A histidine sits on one helix of our target, a bacterial DUF1844 domain-containing protein, just where the first and third helices of a 67-residue minibinder both reach it. All the structures and outcomes described here are model predictions, and none comes from an experiment.

The target: MGLLFSIHTGALAALGDVPDPHSAETRPDLQVAKHSIDLLGVLKKKTQGNLDADEERLLDNILYDLRMRFVQLSAGKK

The starting binder: VDNVPEVDEEIADILVPYPKAMDKGPKAARKGFREALSGLRSLKSRIQSPPLRKLIQMLINIVEKMN

Here is the predicted structure of the unmutated complex.
């Protein structure tokens, strides 16, 4: 759980939604965000069957939210 | 090789034992931390793509912070 939360937070920082105190002050990094989202998807696949139902649901929600945010950001809106 | 899908698979392979080690107790958890750090540092040394190197460094920081 803690690892997934930390990766989620890092992906949000890369999207510019949560500033990293040291590095995110400059700009979002869409490639870092994409890699973080893709990594979470691979982790879901590789941990399938090892997560309880609450953890699987949380991971699915995180992936869906991050993917939506990534599409919005890459489209250049705002 | 800097193909994003293959790098994501390698990162996941390094990290997957970490949650499993957490379930097995404190000794296994400590070993899992060290193995994850070693694997991430080794992978970073092989990757030239700047966004991938940043992702790997972020993961290293996360593992160290949780240790």
């Amino acid at each position: 759980m803690g690892l997934l939360f930390s990766i989620h937070t890092g992906a949000l920082a890369a999207l510019g939604d949560v500033p990293d105190p040291h590095s995110a002050e400059t700009r979002p990094d869409l490639q870092v965000a994409k890699h973080s989202i893709d990594l979470l998807g691979v982790l879901k696949k590789k941990t399938q069957g090892n997560l309880d139902a609450d953890e699987e649901r949380l991971l699915d929600n995180i992936l869906y939210d991050l993917r939506m945010r990534f599409v919005q950001l890459s489209a250049g809106k705002k | 090789v800097d193909n994003v899908p293959e790098v994501d698979e390698e990162i996941a392979d390094i990290l997957v034992p970490y949650p499993k080690a957490m379930d097995k107790g404190p000794k296994a958890a400590r070993k899992g931390f060290r193995e994850a750090l070693s694997g991430l540092r080794s992978l970073k040394s092989r990757i030239q793509s700047p966004p991938l190197r940043k992702l790997i460094q972020m993961l290293i920081n996360i593992v160290e912070k949780m240790n």

That histidine is His35. The binder's first helix runs from it past the target's Leu39, Val42 and Leu43 to Lys46, while its third helix continues toward the target's Ile7 and Leu3. Each step edits the baseline, the best design so far, and only an improvement is carried forward.

P51K weakens predicted binding to the target. Pro51, at the start of the binder's third helix, rests against the target's Gln31. The lysine variant cannot be placed on the target with confidence, so the contacts leave the cause open.

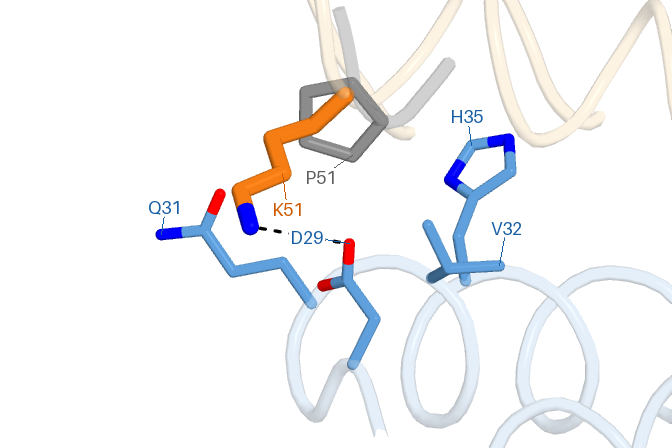
P51K near the target's Gln31 and His35, with the old side chain in gray, the new one in orange and target residues in blue. Each close-up shows one of several predicted models, with close polar atoms joined by dashes; the text follows the consensus of the predictions, so the two can differ.

After L55K, predicted affinity is reduced. Leu55, also on the third helix, packs against the target's His35 and Ser36. The variant has no reliable pose, but the cost of tucking a charge into the interface is a plausible explanation.

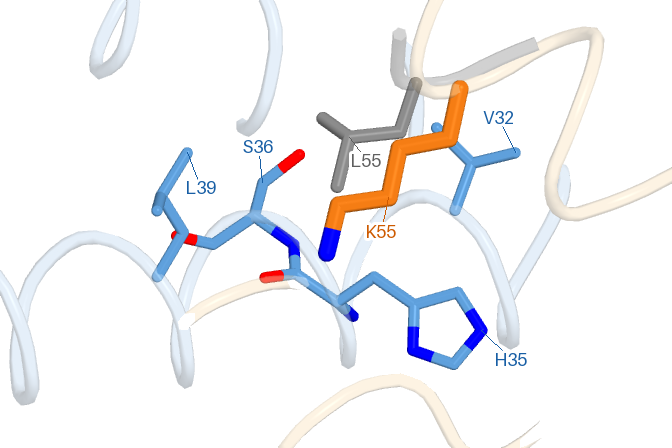
L55K laid onto the baseline's pose, beside the target's His35 and Ser36.

With L15A, the modelled complex seems more loosely bound. Leu15, on the first helix, only grazes the target's Leu3, Leu39 and Leu43, and the variant's placement is uncertain. The leucine may fill hydrophobic space, or support the binder's own fold, in a way that alanine's single methyl cannot.

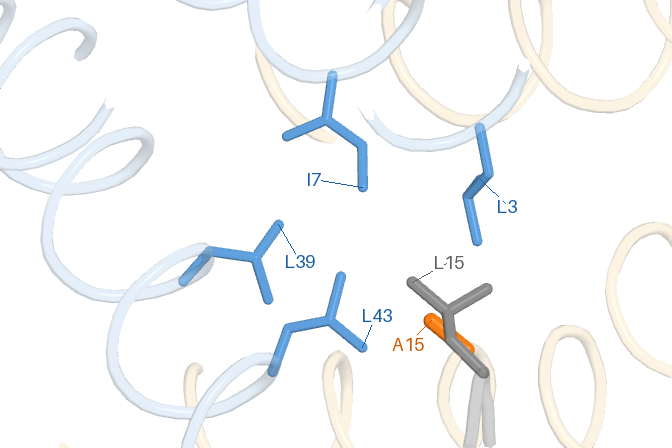
L15A among the target's Leu3, Leu39 and Leu43.

Following A12F and D13Y together, the binder is predicted to bind more weakly. On the first helix, Ala12 nestles against the target's Val42, Leu43 and Lys46, while the binder's Asp13 forms a salt bridge with that lysine. Crowding or the lost charge could be responsible, but the edits arrive together and yield no trustworthy pose.

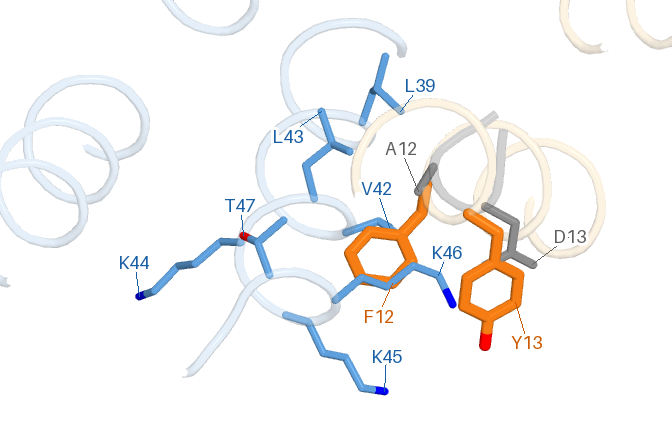
A12F and D13Y laid onto the baseline's pose, by the target's Val42, Leu43 and Lys46.

I62H leaves predicted binding about unchanged. Ile62 lies on the third helix against the target's Ser6 and Ile7. Where the histidine would settle is unclear, so this is weak evidence that the spot accepts a polar ring. The baseline keeps isoleucine.

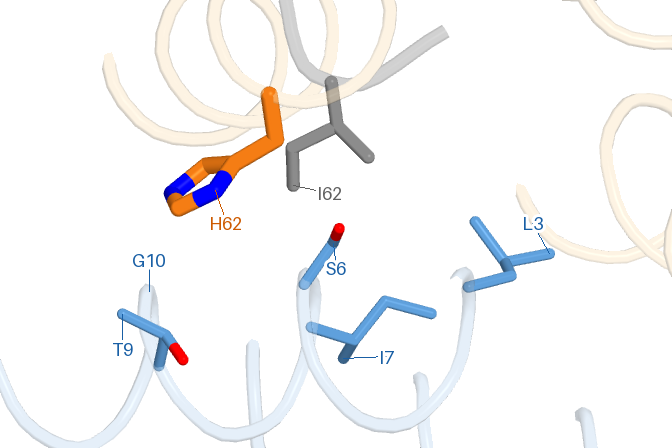
I62H next to the target's Ser6 and Ile7.

Expected affinity after A12L alone is lower. Leucine looks like a chemical match for the target's Val42 and Leu43, yet this variant has no dependable pose either. Both designs that enlarge the binder's Ala12 fare worse, which suggests that the helices sit too close here for a bulky side chain.

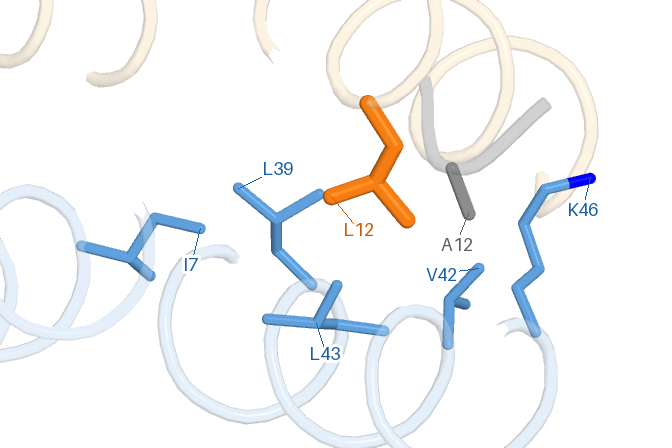
A12L facing the target's Val42, Leu43 and Lys46.

With P19M, the predicted complex seems more tightly bound. Pro19, farther along the first helix, has no steady contact with the target, whereas methionine reaches the target's Leu3, Leu4 and Thr47. A flexible, nonpolar chain probably suits this largely hydrophobic patch, and removing proline may also help the helix.

Elsewhere, the binder's Lys54 is no longer close to the target's like-charged Arg27, while the binder's Asp23 now sits near another acid, the target's Glu55. P19M joins the baseline.

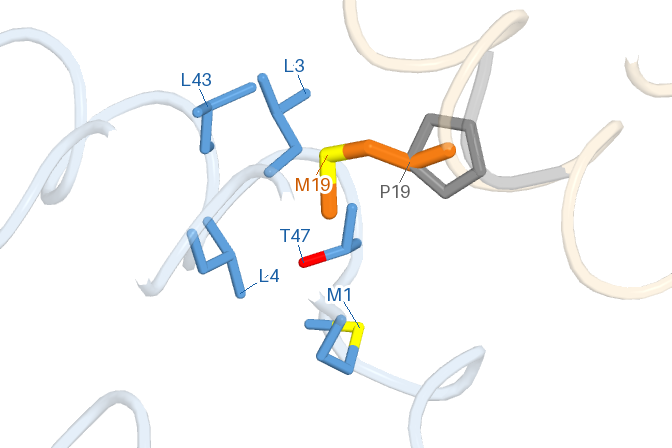
P19M with the target's Leu3, Leu4 and Thr47.

Following I11F, the binder is expected to hold the target more weakly. Ile11, on the first helix, leans on the target's Leu39. Phenylalanine is also hydrophobic, so its broad, rigid shape may be the trouble, though the variant's pose is too uncertain to confirm that.

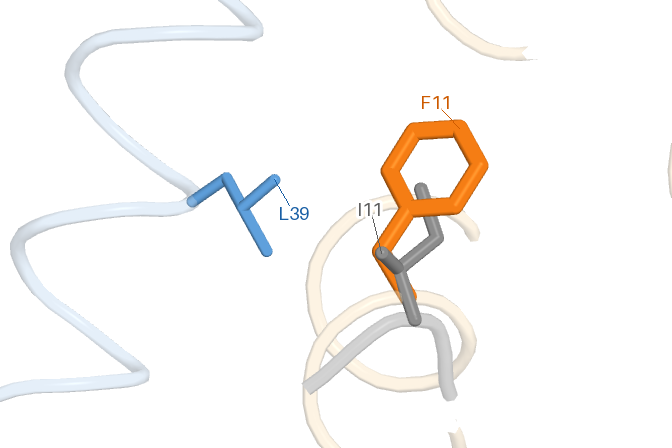
I11F opposite the target's Leu39.

D8I strengthens predicted binding. The first helix's Asp8 holds a negative charge close to the target's Asp38. Isoleucine removes that charge and packs against the target's His35, Asp38, Leu39 and Val42. The gain likely reflects both relief from repulsion and a better-filled interface, and the edit is kept.

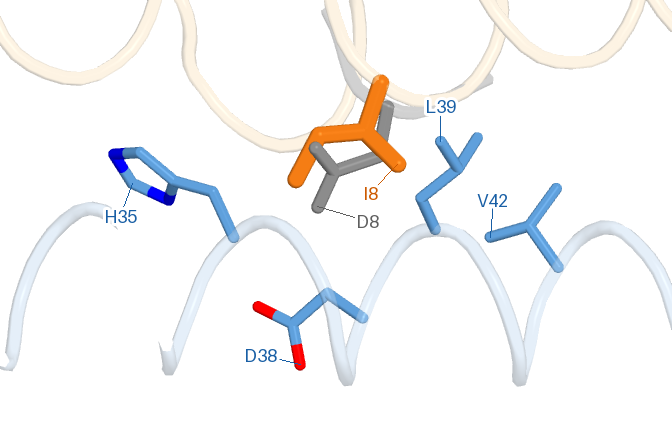
D8I amid the target's His35, Asp38, Leu39 and Val42.

Computed affinity after K54A is about the same. On the third helix, Lys54 forms a salt bridge with the target's Asp29 and lies against its Val32, whereas alanine only brushes the valine. Exposed salt bridges often contribute little because water competes for both charges, which may apply here. Lysine stays.

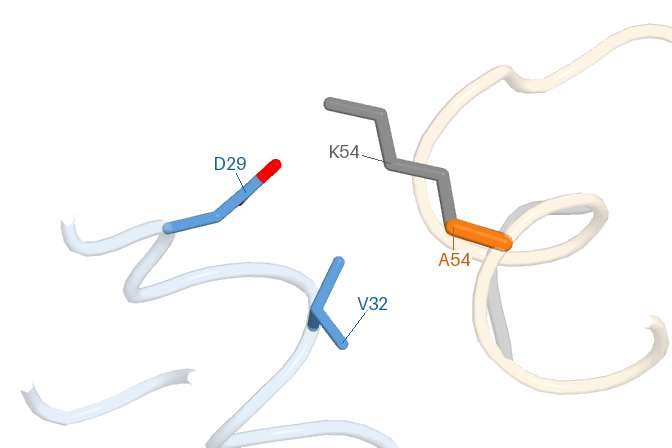
K54A near the target's Asp29 and Val32.

With I11Y and L52P, the modelled complex seems looser. Tyrosine barely reaches the target's Leu39, where isoleucine had packed, while proline on the third helix keeps leucine's contact with the target's His35. The binder's Tyr18 also loses contact with the target's Leu3. A poorly fitting ring or backbone strain from proline could each contribute, and this step cannot separate them.

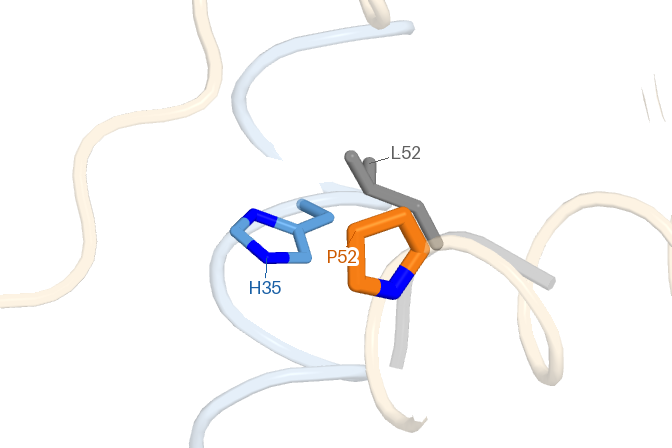
L52P beside the target's His35.

Following P51S and M66Q, the binder is predicted to bind about as strongly as before. Serine retains proline's contact with the target's Gln31 and adds a hydrogen bond to its His35. In the binder's tail, Met66 packs against the target's Gly2 and Leu3, while glutamine instead hydrogen-bonds to that glycine's backbone. The binder's Met58 also gains contact with the target's Ile7. The new bonds may only repay the cost of lost packing and displaced water, and neither edit is kept.

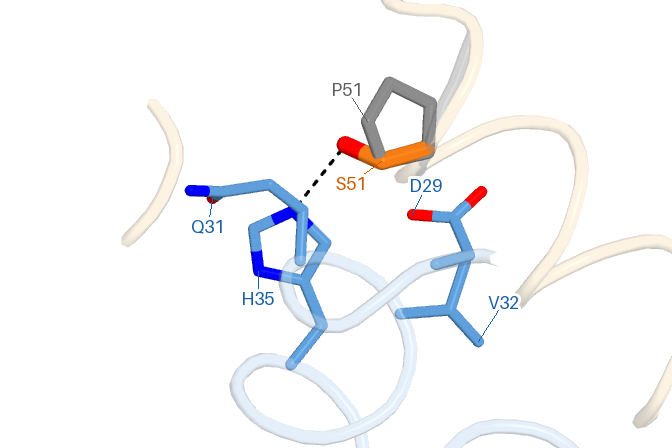
P51S by the target's Gln31 and His35.

D13S leaves computed binding essentially unchanged. The first helix gives up the salt bridge from its Asp13 to the target's Lys46, which serine scarcely touches. The binder's Glu9, another partner of that lysine, may make the loss affordable. The baseline retains aspartate.

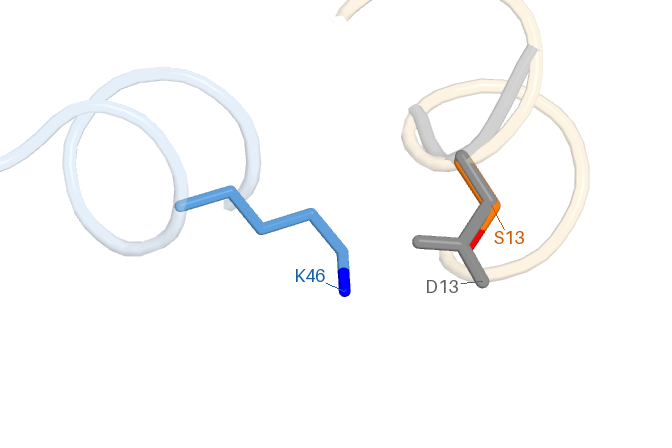
D13S alongside the target's Lys46.

Predicted affinity after I11W and D13E is sharply reduced. Tryptophan still contacts the target's Leu39, and glutamate keeps the salt bridge to its Lys46 while also packing against it. The binder's Lys54 loses contact with the target's Val32, but these shifts hardly explain so large a drop. Tryptophan's bulk is a reasonable suspect, since every design with a ring at binder position 11 fares worse, although its effect is not isolated here.

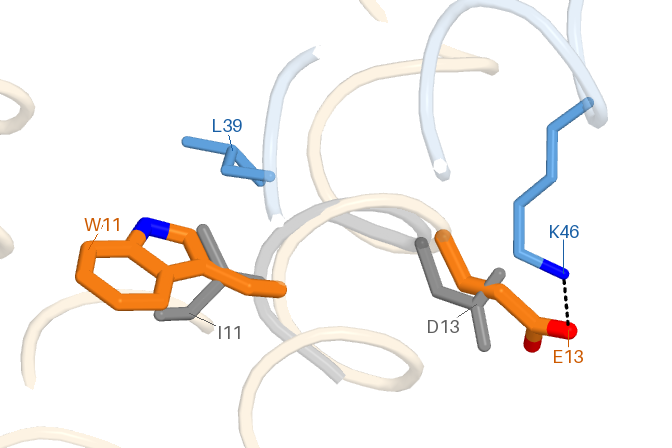
I11W and D13E with the target's Leu39 and Lys46.

With L55R and M66V, the computed complex seems less tightly bound. Arginine stays against the target's Ser36 and hydrogen-bonds to it, but lacks leucine's packing on its His35. Valine loses the tail's steady contact with the target's Gly2 and Leu3. Either loss could matter, though the result echoes L55K in suggesting that positive charge is unwelcome at binder position 55.

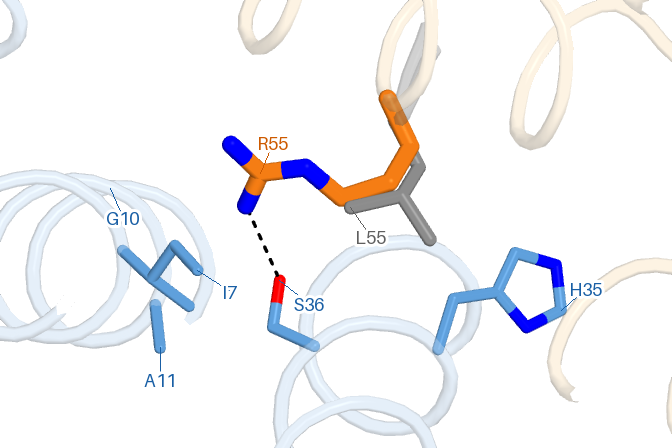
L55R near the target's His35 and Ser36.

Following L52V, the binder is expected to bind about as well as before. The shorter valine only skims the target's His35, where leucine had packed. That third-helix contact therefore appears to be a minor one, and the baseline stands.

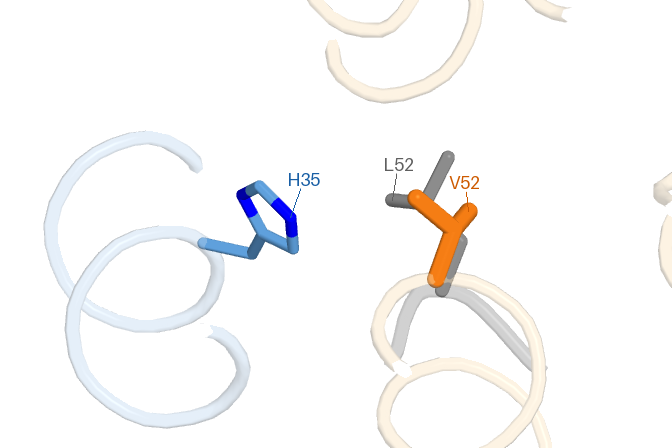
L52V next to the target's His35.

D23K and F33K together strengthen predicted binding. Asp23, at the far end of the first helix, has no steady target contact in the baseline. Lysine there forms a salt bridge with the target's Glu55 and a hydrogen bond to the backbone of its Asn50. Position 33, on the binder's second helix, makes no lasting contact before or after. Meanwhile, the binder's Met22 takes over from its Tyr18 against the target's Leu3.

The new charge pairing is the most visible explanation, but neither edit is tested alone. Both enter the baseline.

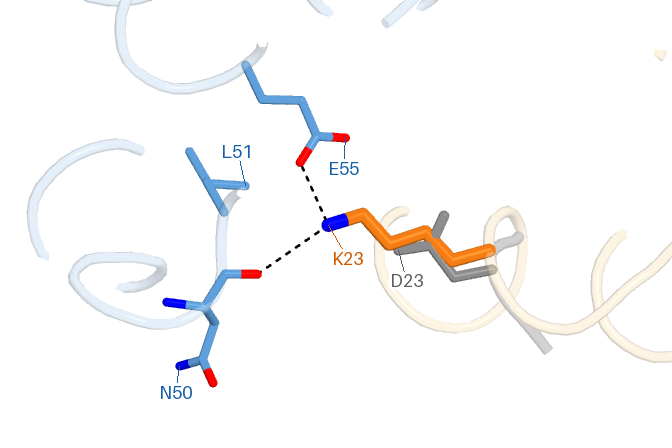
D23K with the target's Asn50, Leu51 and Glu55.

Modelled affinity after V1S is improved. Neither valine nor serine, in the loop that begins the binder, makes steady contact with the target, and the only other change is that the binder's Ala12 stops packing against the target's Leu43. The contacts do not explain this gain. Serine is carried forward.

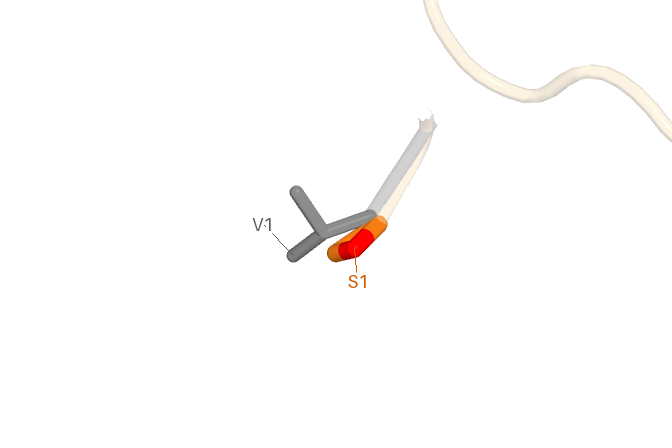
V1S, with no target residue close enough to be drawn.

The best design overall combines V1S, D8I, P19M, D23K and F33K. It has a confidently modelled interface and is predicted to bind far better than the start.

Its sequence: SDNVPEVIEEIADILVPYMKAMKKGPKAARKGKREALSGLRSLKSRIQSPPLRKLIQMLINIVEKMN

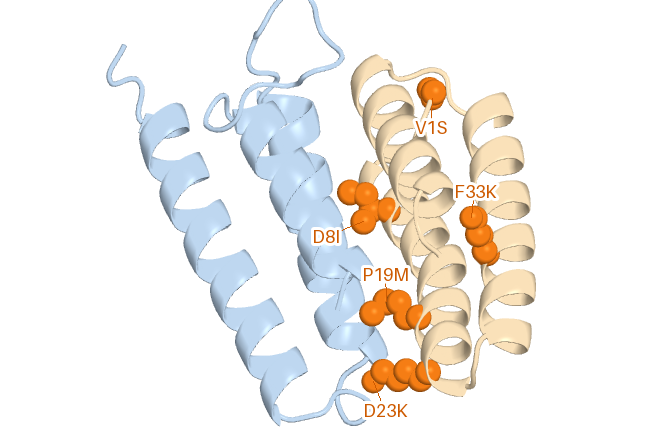
The whole final complex, with the target in pale blue, the binder in pale orange and side chains that differ from the start as orange spheres.

So what does this target want? The predictions favor a long hydrophobic face built from two binder helices. On the first, that means isoleucine at 8 and 11, a small alanine at 12, leucine at 15 and methionine at 19, covering the target from His35 to Thr47 and reaching its Leu3 and Leu4. On the third, they favor keeping Pro51 and Leu55. The binder's Met58, Leu59 and Ile62 extend that face, though the first two are never varied and the last ties with histidine.

At the edge, the predictions favor lysine at binder position 23, opposite the target's Glu55, at least in combination with F33K. The salt bridges from binder positions 13 and 54 each seem dispensable. What the predictions discourage in the binder is an acid at 8, an aromatic ring at 11, extra bulk at 12, trimming 15 to alanine, and positive charge at 51 or 55.